# Side chains at the interface of a minibinder and a DUF4183 protein

The target was a DUF4183 domain-containing protein from Bacillales.

Target sequence: MKPKAERVSISSVVRYQLMPPYGCPTIFPVQPCPPCPPCPCTPGLLKAETYQFTAFSDGIKNVYTDSDAAGAFSTSGILGPNDVSVTNLFINGILQSPNLYVVQTGVLLLSDVPAKGVPLILQFIKIMS

Starting minibinder sequence: NNLSYAEMMRELRALQRRYEEQLRDVVEYMRSQGYSQSEINFAIEIHARFYEMQRAKIIRKYQ

This is the structural model for those sequences.
Amino acid sequence: MKPKAERVSISSVVRYQLMPPYGCPTIFPVQPCPPCPPCPCTPGLLKAETYQFTAFSDGIKNVYTDSDAAGAFSTSGILGPNDVSVTNLFINGILQSPNLYVVQTGVLLLSDVPAKGVPLILQFIKIMS
Amino acid sequence: NNLSYAEMMRELRALQRRYEEQLRDVVEYMRSQGYSQSEINFAIEIHARFYEMQRAKIIRKYQ
């Protein structure tokens, strides 16, 4: 417990910093402010939904659409940047820098052709507010 | 050497054919899904930029 801060406690401040008016006792009763209610903060955890689009490279193309989805390994098509909070691309398990690809709804454009057979995974995270 | 140049040109022609096919396919797909022309134009520009990067890689491979 901190003492009333030397600059904010009225009893401490009056001892050190205030001069009484002439002829009057110095009693300025300090009524305690009611405590502020706790700020209703944001919830401790925000809920998030995750979605995954998975495809396997043919070693030839650098453009992917919803029709390329490996359905057994996908929970969504390609979601657009306005529909999600976070988009990550993994090629063969390696997170790709965002300047190496472009995502639009239903379309993924790559700057290079992945090796044949490697998985491409788009992870989408929608943070609920 | 002439064999290396011929190999390079084969790769460049194959890249261009795939690029043109993929361009047609993605434009047709986007139109079928109701994308605006501005969204389609953006995808075309990105696809072309990525094509030029791939093309430059092939040329450097044979230098």
């Amino acid at each position: 417990m901190k003492p009333k801060a030397e600059r904010v406690s009225i009893s401490s401040v009056v001892r050190y910093q205030l001069m009484p008016p002439y002829g009057c006792p110095t009693i300025f009763p300090v009524q305690p402010c009611p405590p502020c209610p706790p700020c209703p903060c944001t919830p401790g955890l925000l809920k998030a939904e995750t979605y995954q689009f998975t495809a396997f490279s043919d070693g030839i193309k650098n453009v992917y659409t919803d029709s390329d989805a490996a359905g057994a390994f996908s929970t969504s098509g390609i979601l657009g940047p306005n529909d999600v909070s976070v988009t990550n691309l993994f090629i063969n398990g390696i997170l790709q820098s965002p300047n190496l690809y472009v995502v639009q709804t239903g379309v993924l454009l790559l700057s290079d052709v992945p090796a044949k057979g490697v998985p491409l995974i788009l992870q989408f995270i929608k943070i609920m507010s | 050497n002439n064999l290396s140049y011929a190999e390079m040109m084969r790769e460049l022609r194959a890249l261009q054919r795939r690029y043109e096919e993929q361009l047609r396919d993605v434009v047709e797909y986007m139109r079928s899904q109701g994308y605006s022309q501005s969204e389609i134009n953006f995808a075309i520009e990105i696809h072309a930029r990525f094509y030029e990067m791939q093309r430059a890689k092939i040329i450097r491979k044979y230098q």

All structures and changes in binding described here were predicted by a computational model, not measured.

## The helices facing target Val63, Thr65 and Gln104

The first trial made the edit F42S in the binder's second helix, where Phe42 rested against target Gln104. The variant ranked worse than the starting design. It could not be placed on the target with confidence, but serine was probably too small to cover the surface that the ring had covered.

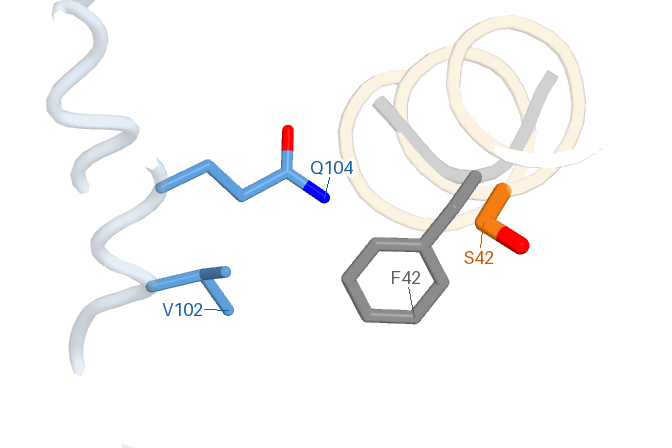
F42S near target Val102 and Gln104, with the old side chain in gray, the new one in orange and target residues in blue. Each close-up shows one of several predicted models, with close polar atoms joined by dashes; the discussion ignores those that don't recur across predictions.

Y29E changed binder Tyr29, a first-helix residue that lay against target Thr65 and Val107 and hydrogen-bonded to Asp66. Predicted affinity decreased sharply. No reliable complex emerged. Glutamate removed the aromatic surface and may also have been repelled by the like charge of target Asp66.

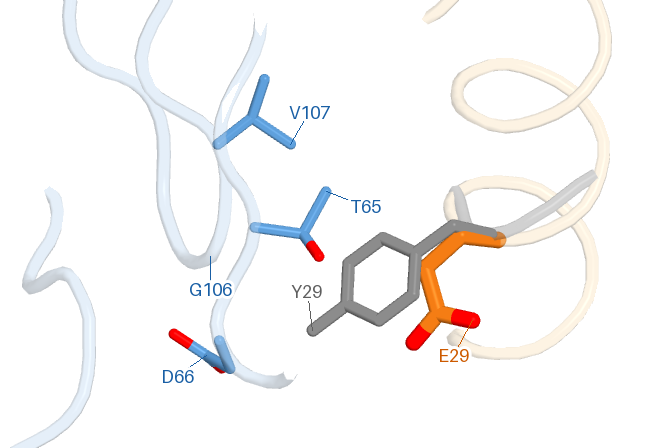
Y29E, overlaid on the earlier design's pose, with target Thr65, Asp66 and Val107.

Next came V26L, a turn away on the same helix, where binder Val26 touched target Val63. This variant ranked far better and became the best design so far. Leu26 kept that contact, while binder Phe50 gained one with target Val102 and binder Gln54 with target Ser111. The longer hydrophobic side chain may have adjusted how both helices sat, a reminder that an edit can act beyond its neighbors.

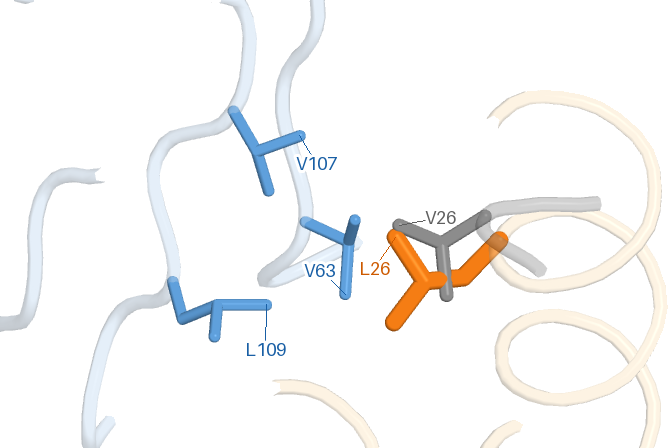
V26L beside target Val63, Val107 and Leu109.

Q22Y replaced binder Gln22, which reached from the first helix to touch target Lys61 and hydrogen-bond to the backbone of Ile60, Asn62 and Val63. The design ranked far lower than the best design so far. Its placement was uncertain. A glutamine amide can both donate and accept hydrogen bonds along a backbone, and tyrosine probably could not reproduce that geometry.

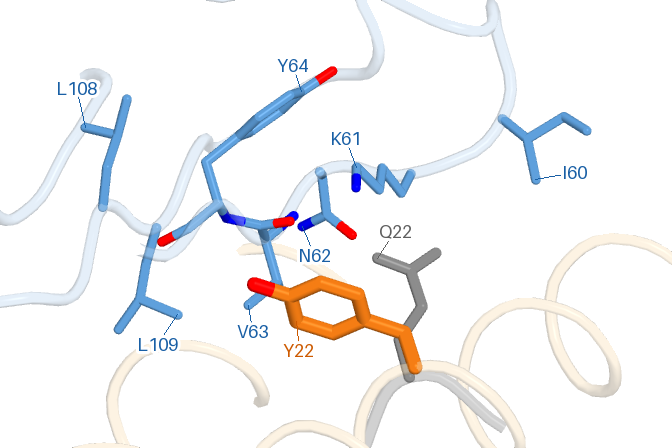
Q22Y, overlaid on the earlier design's pose, near target Ile60 through Tyr64.

Further along the first helix, M30I altered binder Met30, which leaned on target Val107. The edit was predicted to destabilize the complex. Ile30 only grazed that valine. Although both side chains are hydrophobic, isoleucine is shorter and branches near the backbone, so it likely lacked methionine's flexible reach.

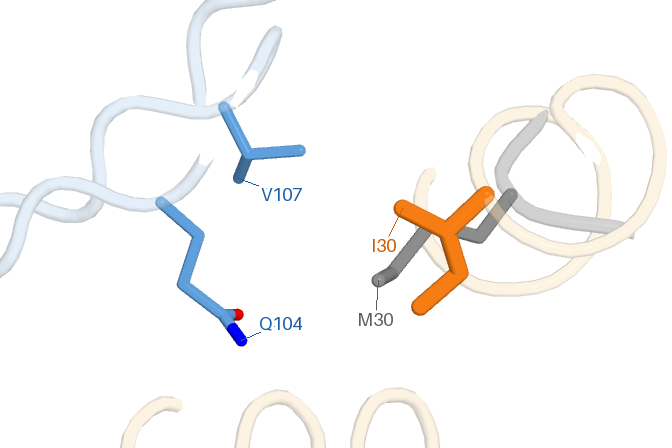
M30I with target Gln104 and Val107.

Q22W returned to binder Gln22 and its hydrogen bonds to the target backbone. Predicted affinity decreased greatly, and the model found no dependable binding arrangement. Like tyrosine, tryptophan put a rigid ring where a slender amide had been, suggesting that extra surface could not replace well-placed polar groups here.

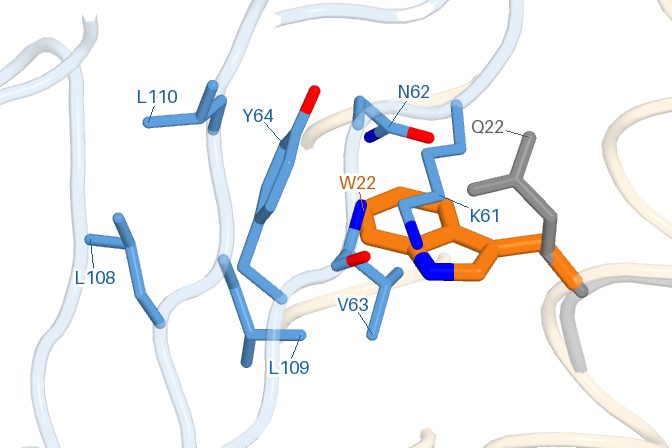
Q22W, overlaid on the earlier design's pose, near target Lys61 through Tyr64 and Leu108 through Leu110.

## The aromatic contacts and their neighbors

Y29F/Q54M edited both helices. In the best design so far, binder Tyr29 touched target Thr65, and binder Gln54 touched target Ser111 and Asp112. The pair ranked far worse. Phe29 met target Thr65, Gly106 and Val107, and Met54 kept Asp112, but binder Leu26 lost target Val63 and binder Phe50 lost target Val102. The binder may have shifted at the expense of its central packing, though neither edit could be blamed individually.

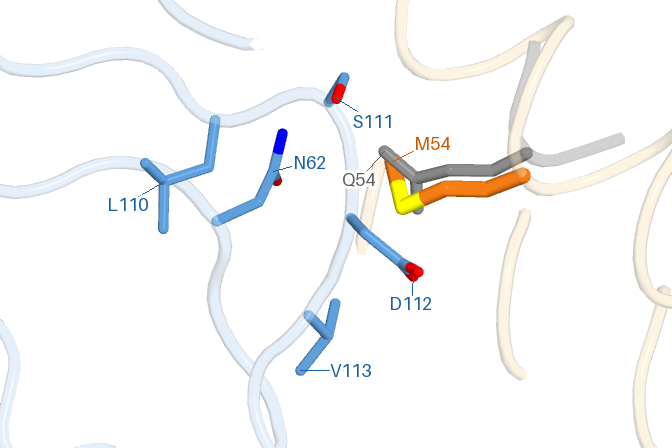
Q54M near target Ser111, Asp112 and Val113.

F42R/F50A replaced two rings on the second helix. Binder Phe42 had contacted target Val102 and Gln104, while binder Phe50 spread across target Tyr101, Val102, Leu109, Leu110 and Ser111. Together the edits were predicted to destabilize the complex severely. No trustworthy structure resulted. A charged chain and a methyl group probably left this largely hydrophobic patch poorly covered, but their separate costs were unknown.

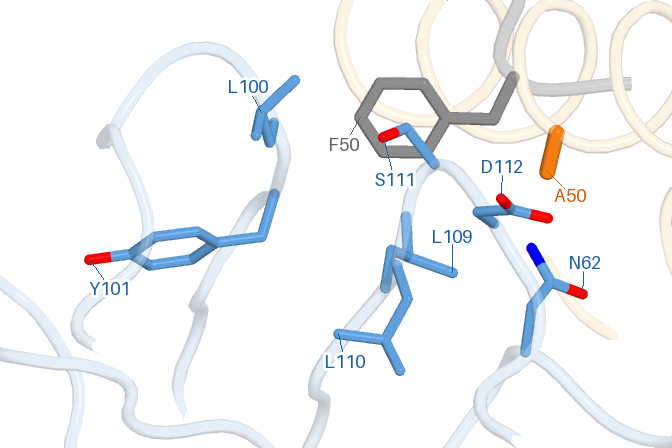
F50A with target Tyr101, Leu109, Leu110 and Ser111.

With Y29H, binder Tyr29, which sat against target Thr65, was changed on its own. The variant ranked much lower. His29 still touched that threonine, so the contacts did not explain the loss. Perhaps the smaller, more polar ring packed less well.

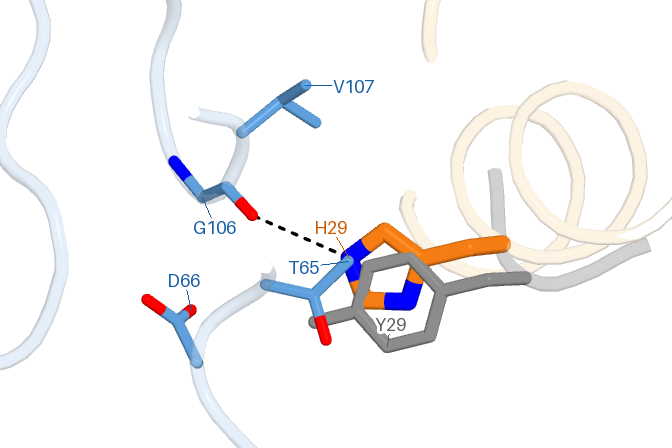
Y29H beside target Thr65, Asp66, Gly106 and Val107.

Y29L put leucine at the same contact with target Thr65. There was a large decrease in predicted affinity, and the binder's position was left unresolved. Hydrophobic character alone was apparently insufficient. Taken with glutamate and histidine, this suggested that the site favored tyrosine's particular size and shape, and possibly its hydroxyl.

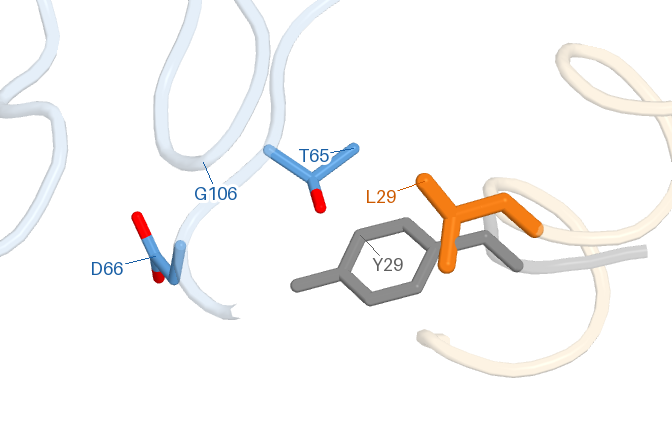
Y29L beside target Thr65, Asp66 and Gly106.

## The target loops at Ile60 and Thr105

R18H changed binder Arg18, which lay against target Ile60 from the first helix. The design ranked lower. His18 kept the contact, and binder Gln22 even gained a hydrogen bond to target Asn62, so the contacts offered no clear cause. Arginine's long, flexible stem may simply have fitted the isoleucine better.

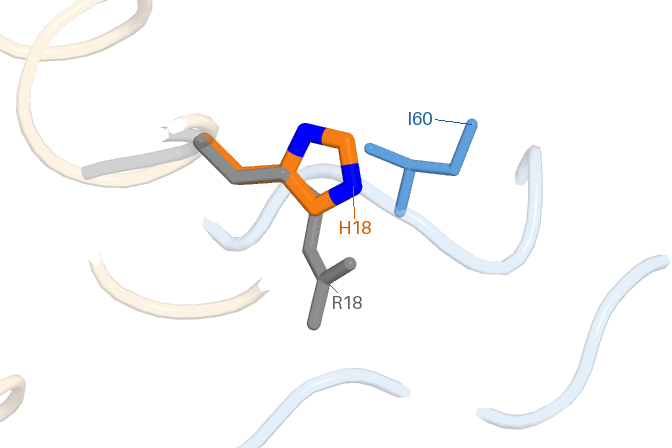
R18H next to target Ile60.

In the loop between the binder's helices, Y35K replaced Tyr35, which rested on target Thr105 and hydrogen-bonded to its backbone. Predicted affinity increased, and the edit joined V26L in the best design so far. Lys35 kept the backbone bond without the packing, and binder Gln22 gained a hydrogen bond to target Asn62. The ring seemed dispensable here, perhaps because a flexible donor could reach the backbone more easily.

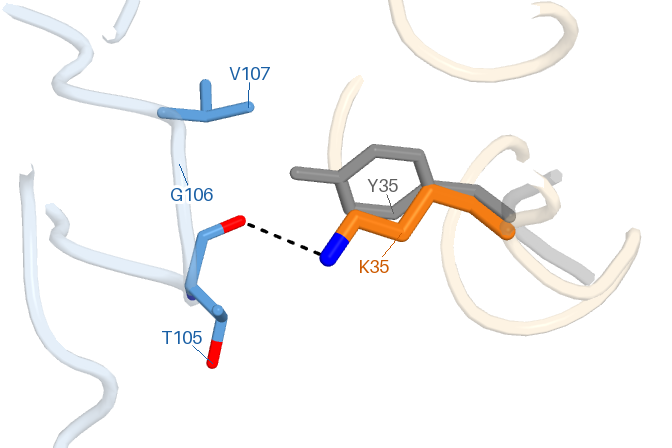
Y35K with target Thr105, Gly106 and Val107.

## The surface around target Asn62, Leu109 and Asp112

E39T/F50I combined two second-helix edits. Binder Glu39 only brushed target Gln104, whereas binder Phe50 covered the patch around target Val102 and Leu109. The combination ranked far worse and gave no convincing bound structure. Loss of the broad ring was the likelier cause, as the earlier pair containing F50A also suggested, but neither trial changed Phe50 alone.

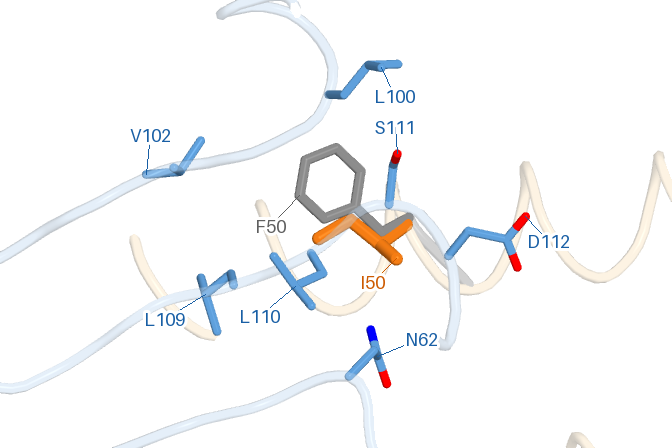
F50I, overlaid on the earlier design's pose, with target Val102 and Leu109 through Asp112.

On the same helix, H47Q/K57R changed binder His47, in faint contact with target Asn62, Val63 and Leu109, and binder Lys57, which formed a salt bridge with target Asp112. Predicted affinity decreased. Gln47 hydrogen-bonded to Asn62 and settled against Val63 and Leu109, while Arg57 lay against Asp112 and kept the bridge. Binder Tyr29 also gained target Val107. However, binder Gln22 lost hydrogen bonds to the Asn62 side chain and the Val63 backbone, and binder Leu26 lost Val63. The new contacts may have displaced more valuable ones.

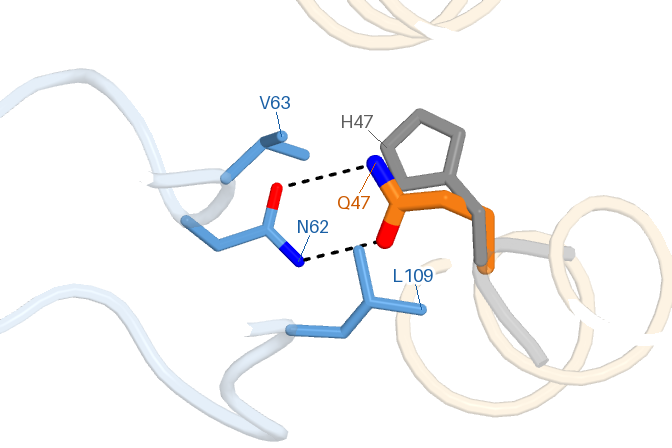
H47Q facing target Asn62, Val63 and Leu109.

Q22E/Q54S replaced two binder glutamines. Gln22 touched target Lys61 and Val63 and hydrogen-bonded to Asn62 and Val63, while Gln54 touched target Asp112. These edits were predicted to destabilize the complex strongly, and the new contacts could not be reliably assigned. Glutamate has glutamine's shape but cannot normally donate a side-chain hydrogen bond, which plausibly mattered at position 22. The shorter Ser54 may have contributed too.

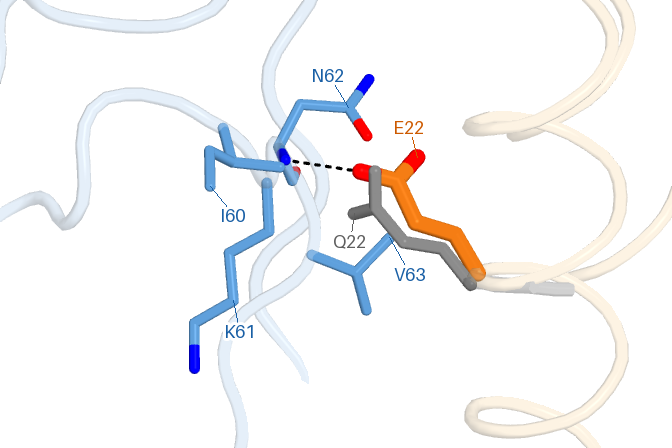
Q22E alongside target Ile60, Lys61, Asn62 and Val63.

I46T/Q54M changed binder Ile46, which sat on target Val102 and Leu109, together with binder Gln54 beside target Asp112. The pair ranked higher, and both edits were carried into the best design so far. Thr46, branched like isoleucine, kept the same partners, and Met54 lay along target Ser111 as well as Asp112. That added packing may have helped, although neither edit was isolated. The presence of Q54M here hinted that Y29F had been the costly half of the earlier pairing.

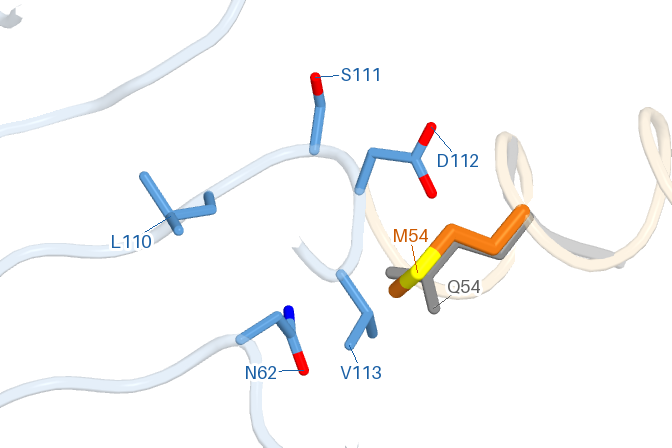
Q54M near target Leu110, Ser111 and Asp112.

## The rim near target Gln104 and the binder's outer surface

M30Y/A43Y introduced tyrosines at binder Met30, which contacted target Val107, and binder Ala43, which just reached target Gln104 and Leu109 from the second helix. The result ranked far lower, with no well-defined binding mode. Either ring might have crowded the target strands, and the trial could not separate their effects.

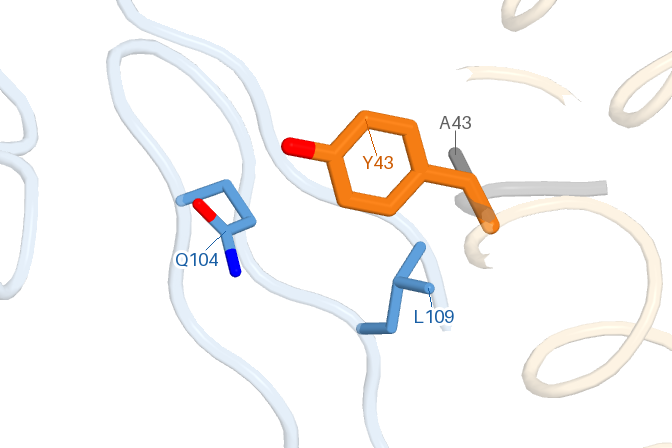
A43Y with target Gln104 and Leu109.

A43K changed only binder Ala43, with its light contact to target Gln104 and Leu109. Predicted affinity decreased steeply. The model could not settle on a placement. A long, charged side chain probably found too little room near the hydrophobic leucine, so a faint contact need not mean there is space to fill.

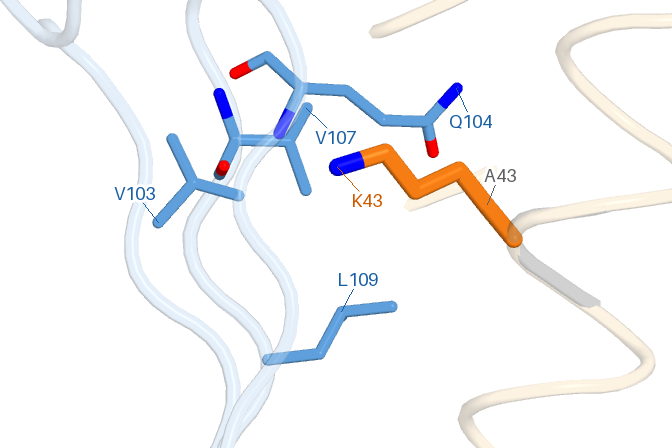
A43K, overlaid on the earlier design's pose, near target Val103, Gln104, Val107 and Leu109.

A14E altered binder Ala14, a first-helix residue with no consistent target contact. The variant ranked about the same, and the edit was not kept. Glu14 found no steady partner either, presumably because it lay too far from the target for its charge to matter.

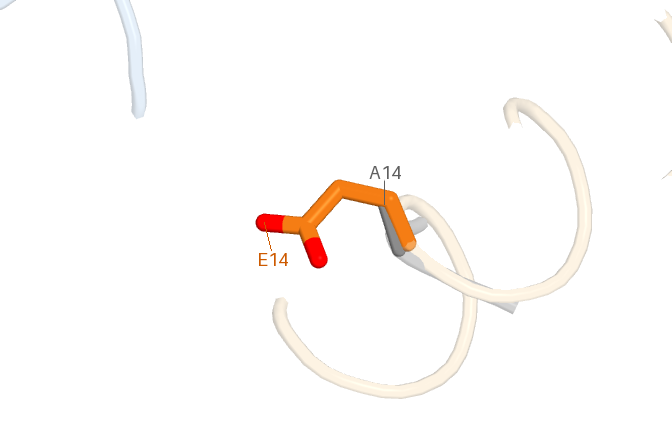
A14E, with no target residue close enough to be drawn.

## What the target wants from a binder

The best design overall carried V26L/Y35K/I46T/Q54M. It ranked far better than the start, and its interface was predicted with confidence.

Final sequence: NNLSYAEMMRELRALQRRYEEQLRDLVEYMRSQGKSQSEINFAIETHARFYEMMRAKIIRKYQ

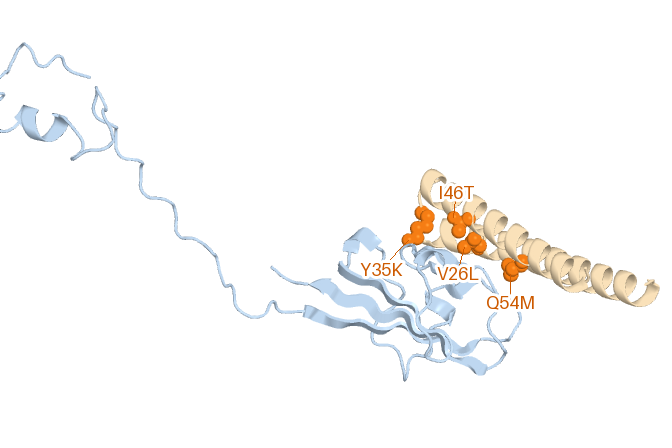
The whole final complex, with the target in pale blue, the binder in pale orange and side chains that differ from the start as orange spheres.

On the binder's first helix, the predictions favored glutamine at 22 for hydrogen bonds to the backbone of target Asn62 and Val63, and leucine at 26 against target Val63, Val107 and Leu109. Around these they preferred tyrosine at 29 over target Thr65, flexible methionine at 30 against target Val107, and arginine over histidine at 18. In the loop, lysine at 35 was favored over tyrosine as a donor to the backbone of target Thr105.

On the second helix, the favored design placed Phe42, Thr46 and Phe50 over the patch around target Val102 and Leu109. Binder Met53 and Met54 met target Ser111, and binder Lys57 supplied a positive charge to target Asp112. The evidence for positions 46, 50, 54 and 57 came only from paired edits, and position 53 was never varied.

The predictions argued against large rings at binder position 22, replacing Tyr29, removing the rings at 42 and probably 50, and putting a long side chain at 43. They also disfavored variants that gained new contacts while pulling binder Gln22 or Leu26 off target Val63.